Designing an antibody Fv against a Pseudomonas aeruginosa YafQ family toxin

The target is a YafQ family toxin from a type II toxin-antitoxin system of Pseudomonas aeruginosa.

Target sequence: MNREAVLHEQFKRELHNEKQAGRDLTKLKQAMQILSQGGVLPFEYCDGPLVSGQGSHTCVVGIGLHLIYKVDVEMGWVVFARLGSSSIFE

Starting Fv: VH: EVQLQQSGPELVKPGASVKMSCKASGYTFTSRAIHWVKQKPGQGLEWIGFINMKDDYIKYNEKFKGKATLTSDKSSSTAYMELSSLTSKDSAVYYCARRGYGDVGLAYWGQGTTLTVSS VL: DVLMTQTPLSLPVSLGDQASISCRSSQSLISLFYNERLEWYLQKPGQSPKLLIYKVSNRDSGVPDRFSGSGSGTDFTLKISRVEAEDLGVYYCFQSYSVPYTFGGGTKLEIK

Co-folded model of the target and the binder:
């Protein structure tokens, strides 16, 4: 059921930047908790596949704030890869 | 210490099925998936699939769908692979293997089960 | 599927020589989520494969430092700085980035 949360180094840097900017990260924290518990994100997160059939996802975790993550079913991980504006998709 | 002990060699006729085992010890059986790998005599290695015993998720190499069936028995810490509709092309050594802890490769391997399909 | 192409197929060396084995993937193994999942295995005659290198360049526990891995993207190399008799066997690269996971065709290291 529970998944181990794995934080990519890029995500850690981006999270630090968002904290330093004073961003409200409540929705991000809730999303990370749900995913680490093996849950499905509520519809308001606009969760969808980043790459079809590979367990990678993008969702909205604040105004103009996007999260990229992957569920690794072999390892039992949820990997948090990117956090930021729509520029993380470029 | 981590060990994967595989069942003994099998000699079977074409058209039959065989079920081989991989008994795990020295770790929490559900903490890592068990992978299966085929090696035909004198040839290279081919990945068959894995079974994750924590959530019973199975992933197959498409080439082996319909040929291989992966299962497990958590009470005996044993993973199984059944091969069906056997032909001479299925004659090979079959390995089970498990990743190390962390983001590591297949650090633990069974000794292999030799399957011979002979008319 | 990601095709893994190894060269050479056979590598005869003298003891003490440096050996170099190439592995090329048909697709980049660079990932948003992980360090590249490229591994090297040694299989000695009559034995199971043994993990040498994971994530391109990390030696597994107990693997001598004469083994080193390098590369990125689609091109990867395993080097053995001073070949010893115990190094004989077949070397395989392996990607576990994308299903189906795939091995290279193998490189047989043999002493002249």

The site combines strand residues, including S56, I68 to K70, D72, W77, V79 and A81, with loop residues such as H8, Q54 and V73 to M75. Antibody residues are always marked heavy or light, and unmarked residues are the toxin's. Numbering is sequential along each chain. Every structure and binding outcome here is computed, and nothing has been measured. Each candidate is built on the template, meaning the best design so far.

1. In the light L32->P / light Y34->A variant, the predicted interaction with the toxin is weakened. Both positions lie in CDR-L1. Light Y34 lies against K70, D72, W77 and V79 and hydrogen bonds to D72, all of which alanine gives up. Proline loses the backbone hydrogen bond from light 32 to H8, and neighbouring light F33 loses V79. Either replacement could be responsible, and neither is kept.

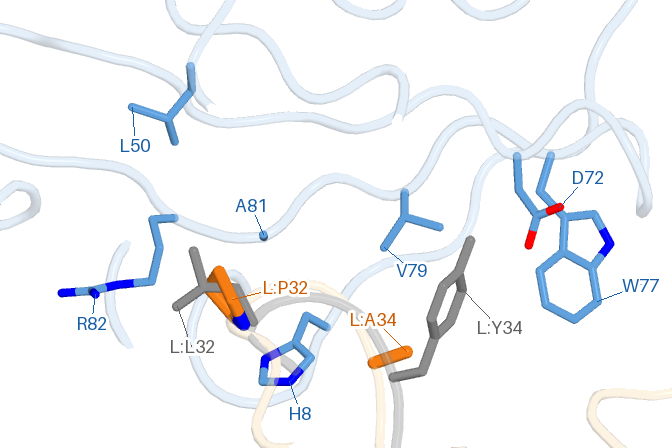
Light L32->P / light Y34->A near H8, D72, W77 and V79, with old side chains gray, new ones orange and toxin residues blue. These views use one predicted model apiece and draw its polar contacts as dashes; the text counts only contacts that most of the models share.

2. With light Y34->D introduced, the modelled affinity falls. Aspartate forms a salt bridge with K70, and backbone hydrogen bonds appear from light F33 to H8 and light V99 to G53. These apparently cannot make up for the broad surface an aromatic ring lays across the strands, so tyrosine stays.

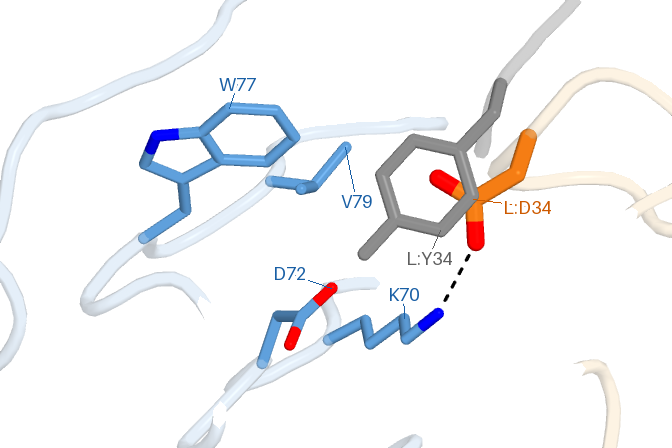
Light Y34->D beside K70, D72, W77 and V79.

3. According to the prediction, heavy K54->Y / light L32->Y binds worse than the template. In CDR-H2, heavy 54 trades a hydrogen bond to the N2 backbone for packing against M1. Light Y32 keeps the backbone bond to H8 and reaches L50 and I68. Added packing is evidently no guarantee of improvement, though the two effects cannot be separated. Both are dropped.

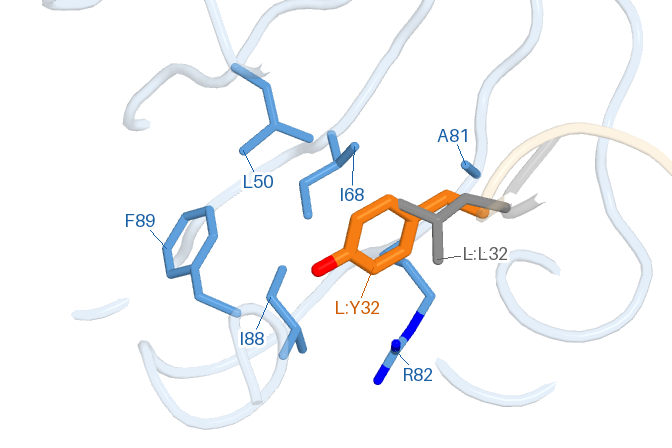
Light L32->Y with L50, I68, A81 and R82.

4. In the heavy D55->S variant, the computed interaction is strengthened, and this becomes the template. Neither side chain at this CDR-H2 position makes a lasting contact with the toxin. The replacement removes a negative charge, but the contacts do not explain the gain.

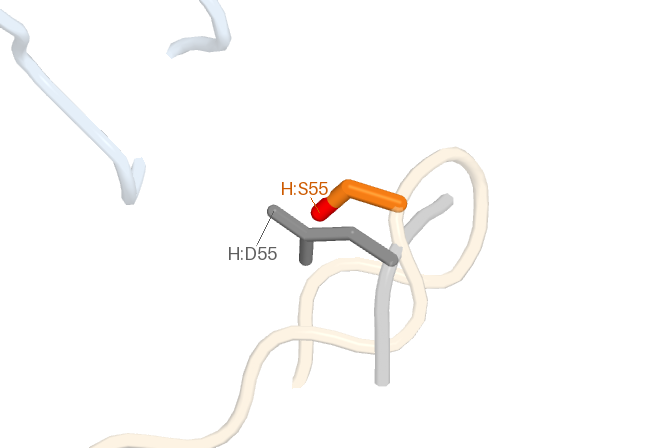
Heavy D55->S, with no toxin residue near enough to draw.

5. With heavy F50->Y / light F33->Y / light Y34->L / light R37->Y introduced, predicted affinity falls sharply, and the candidate is discarded. In the template, heavy F50 in CDR-H2 rests on V73 and E74, light F33 and light Y34 cover the strands, and light R37 in CDR-L1 pairs with D72. The variant cannot be placed reliably, so its contacts are unknown. Adding two hydroxyls to packed rings while removing another ring and a charge may be too much together.

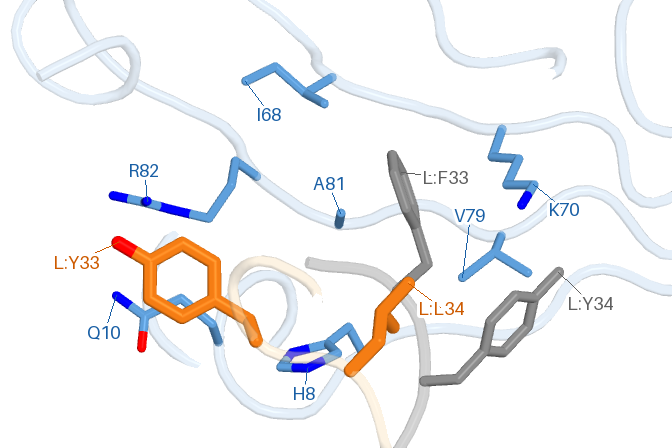
Light F33->Y / light Y34->L laid onto the earlier design's pose, near I68, K70, V79 and A81.

6. Light S98->D is predicted to bind about as well as the template. This CDR-L3 residue hydrogen bonds to Q54 either way, and aspartate adds some packing against it. Glutamine's neutral amide can partner either side chain, which may explain the tie. The template keeps serine.

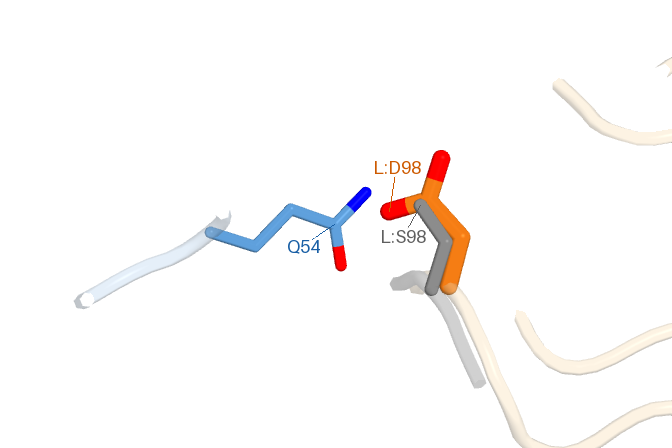
Light S98->D next to Q54.

7. In the light S96->G variant, the modelled interaction is preserved. Neither residue at this CDR-L3 position engages the toxin consistently, so removing the side chain seems to cost little. The template is unchanged.

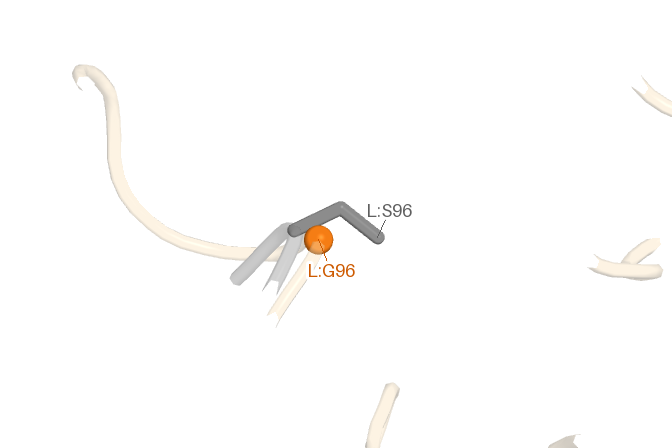
Light S96->G, with no toxin residue within drawing range.

8. With heavy R99->S / light Y97->R introduced, the expected affinity holds steady. Heavy 99 in CDR-H3 loses its salt bridge to E74 and its packing on E74 and M75, while light 97 in CDR-L3 loses a glancing contact with Q54. The Fv also shifts, separating heavy H35 from E74 and heavy R32 from M75. New contacts may compensate: heavy R32 pairs with E4, heavy F50 meets M75, and heavy S55 bonds to the E74 backbone. Neither replacement is carried forward.

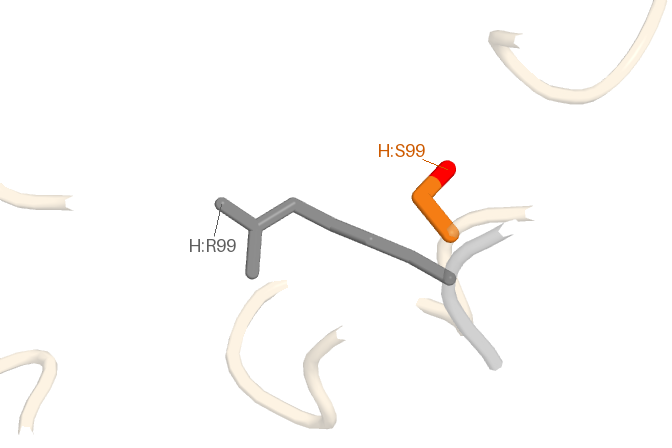
Heavy R99->S, with the old binder laid onto the new pose and no toxin residue close enough to show.

9. According to the prediction, light L32->I / light N35->P binds better than the template and takes its place. Isoleucine retains the backbone bond to H8, and light 35 has no stable contact before or after. A beta-branched residue and a proline might steady CDR-L1 around its aromatic residues, but the contacts themselves offer no explanation.

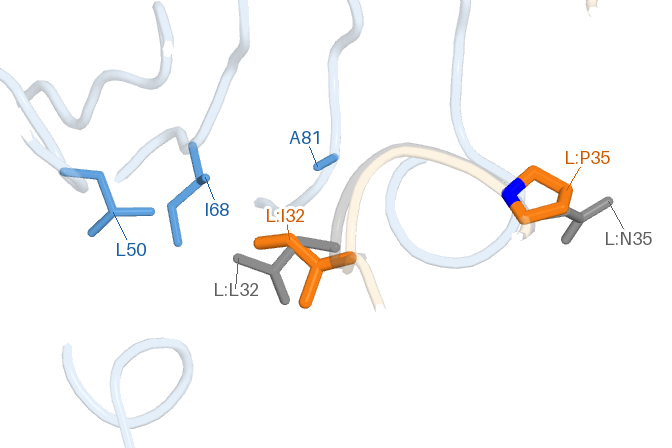
Light L32->I / light N35->P with L50, I68 and A81.

10. In the heavy N52->L / light Y34->A variant, the predicted interaction is greatly weakened. Heavy N52 in CDR-H2 hydrogen bonds to the backbone of V73 and E74, whereas leucine has no polar side-chain group and only leans on E74. Alanine again removes the light Y34 contacts, and heavy F50 loses V73. Disturbing both the loop and strand contacts probably accounts for the size of the drop. The template stands.

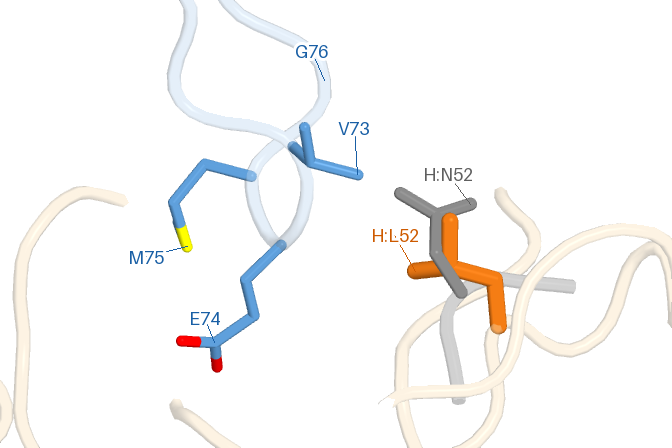
Heavy N52->L beside V73, E74, M75 and G76.

11. With light F33->Y / light Y101->T introduced, the computed affinity falls steeply. Light Y33 keeps most of the phenylalanine's packing and hydrogen bonds to S56, but bringing a hydroxyl near I68, V79 and A81 may carry a desolvation cost. In CDR-L3, the shorter threonine loses the hydrogen bond from light Y101 to E74. Either could dominate, and neither is retained.

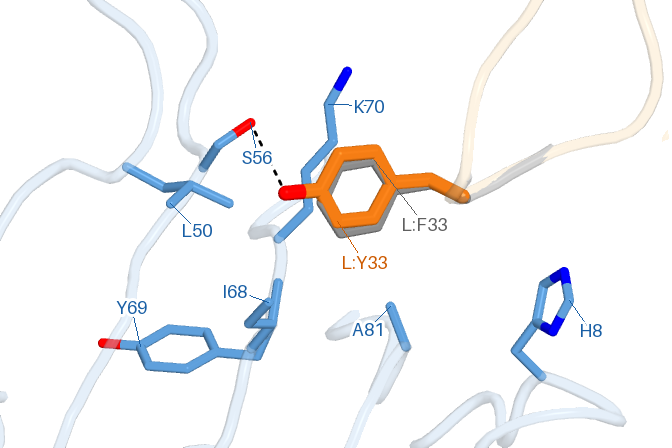
Light F33->Y among S56, I68, Y69, K70 and A81.

12. Heavy K54->R / heavy V104->G / light S98->D / light V99->T is predicted to bind better than the template, and all four carry forward. Heavy 54 grazes M1 instead of N2, and light 98 only brushes Q54. Heavy 104 in CDR-H3 and light 99 in CDR-L3 make no lasting contact. Elsewhere, heavy D103 takes over M75 from heavy R32, and light Y34 leaves D72 to hydrogen bond with K70. The benefit may come from small loop adjustments, with no single replacement identifiable as the cause.

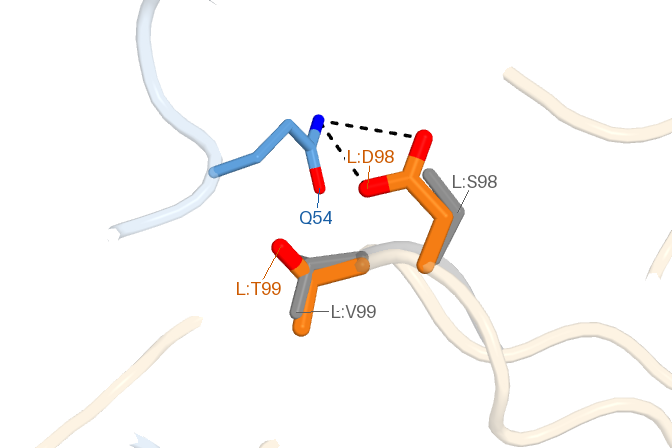
Light S98->D / light V99->T near Q54.

13. In the heavy Y57->F / heavy D103->L / light F33->Q / light Y101->F variant, the modelled interaction is much weaker. Heavy 57 in CDR-H2 still meets V73, while heavy 103 in CDR-H3 keeps W77 but loses M75. Light Q33 bonds to S56 yet gives up I68 and Y69, suggesting that a flexible amide covers this patch poorly. Light F101 lacks the hydroxyl that bonds to E74. Light I32 and light R37 also lose their links to H8 and D72, and the candidate is set aside.

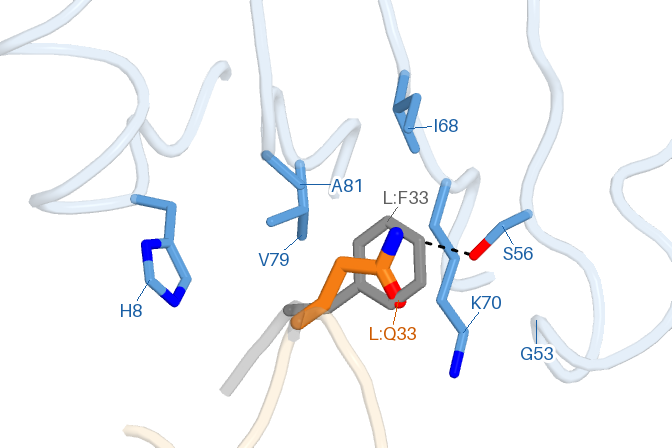
Light F33->Q with S56, I68, K70, V79 and A81.

14. With heavy L106->F introduced, predicted affinity stays about level. Neither side chain at this CDR-H3 position holds a contact with the toxin, so the larger ring presumably has nothing to add. Leucine remains.

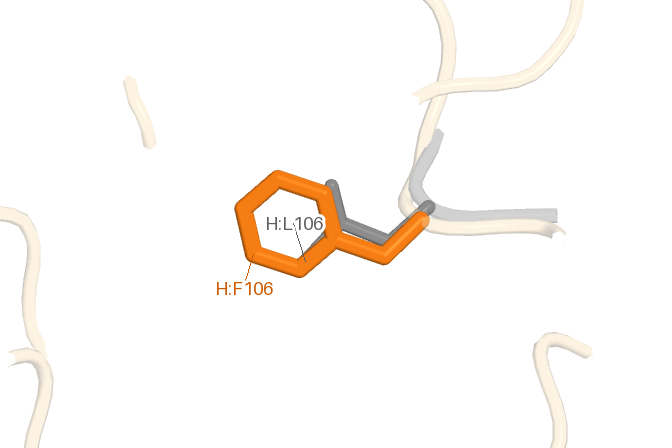
Heavy L106->F, with no toxin residue close enough to appear.

15. According to the prediction, heavy N52->S / light I32->W / light R37->Y / light Y101->R binds far worse than the template. Serine keeps the bond to the E74 backbone but not to V73. The bulky tryptophan contacts F89 in place of H8 and A81, and light Y37 loses the D72 salt bridge. Light R101 gains a salt bridge with E74, and CDR-H2 finds new backbone bonds at V73 and G76, but these seem insufficient. Nothing is kept.

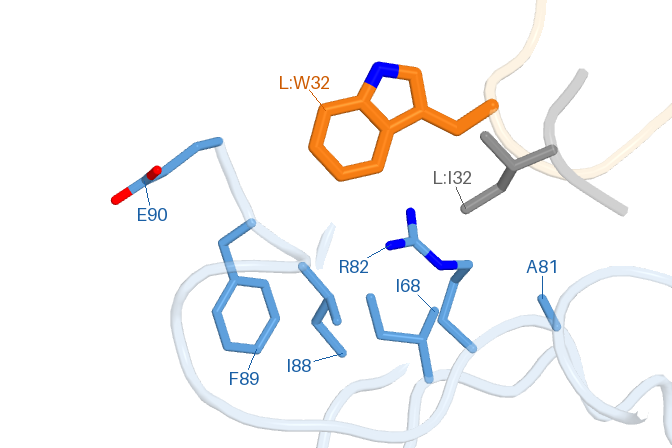
Light I32->W near I68, A81, R82 and F89.

16. In the heavy F50->I / heavy S55->G / heavy R99->Q / heavy D103->F variant, the computed interaction is severely weakened. Heavy I50 loses V73, heavy G55 still only skims M1, and heavy Q99 keeps M75 without the E74 salt bridge. The Fv shifts, with heavy F103 lying against V6, W77 and V79 and new bonds forming to E4. Heavy H35 and heavy N52 lose their hydrogen bonds to E74, so eroding that polar network plausibly outweighs the gains. The template stays.

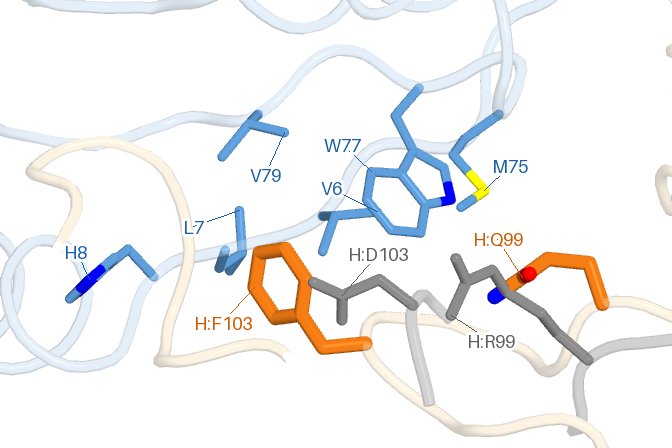
Heavy D103->F / heavy R99->Q near V6, M75, W77 and V79, with the old binder laid onto the new pose.

The best design is candidate 12, which is predicted to bind far better than the start, with a confidently modelled interface. It carries heavy K54->R / heavy D55->S / heavy V104->G and light L32->I / light N35->P / light S98->D / light V99->T.

Final Fv: VH: EVQLQQSGPELVKPGASVKMSCKASGYTFTSRAIHWVKQKPGQGLEWIGFINMRSDYIKYNEKFKGKATLTSDKSSSTAYMELSSLTSKDSAVYYCARRGYGDGGLAYWGQGTTLTVSS VL: DVLMTQTPLSLPVSLGDQASISCRSSQSLISIFYPERLEWYLQKPGQSPKLLIYKVSNRDSGVPDRFSGSGSGTDFTLKISRVEAEDLGVYYCFQSYDTPYTFGGGTKLEIK

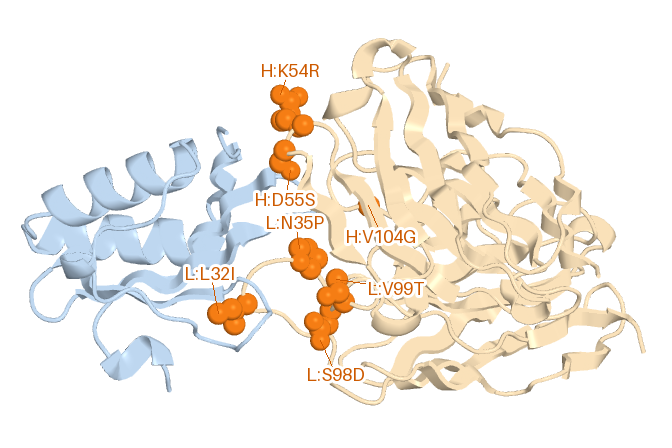
The whole final complex, with the toxin pale blue, the Fv pale orange and side chains that differ from the start as orange spheres.

The predictions favor a binder that holds two neighbouring surfaces. On the strands, they favor a nonpolar aromatic at light 33 over I68, V79 and A81, tyrosine at light 34 against K70, and arginine at light 37 opposite D72. Isoleucine at light 32 with proline at light 35 suits the same loop.

Around V73 to M75, they favor aromatic packing from heavy F50 and heavy Y57, an amide at heavy 52 for the toxin backbone, and hydrogen bonds to E74 from heavy H35 and light Y101. Heavy R99 adds a salt bridge, although one shifted pose manages without it.

Avoid small or acidic residues at light 34. Large aromatics at light 32, polar groups at light 33 and replacements of heavy N52, light R37 or light Y101 also look unfavorable, though that evidence comes only from combinations. The predicted gains come from changing residues at or beyond the edge of the interface while keeping its central side chains.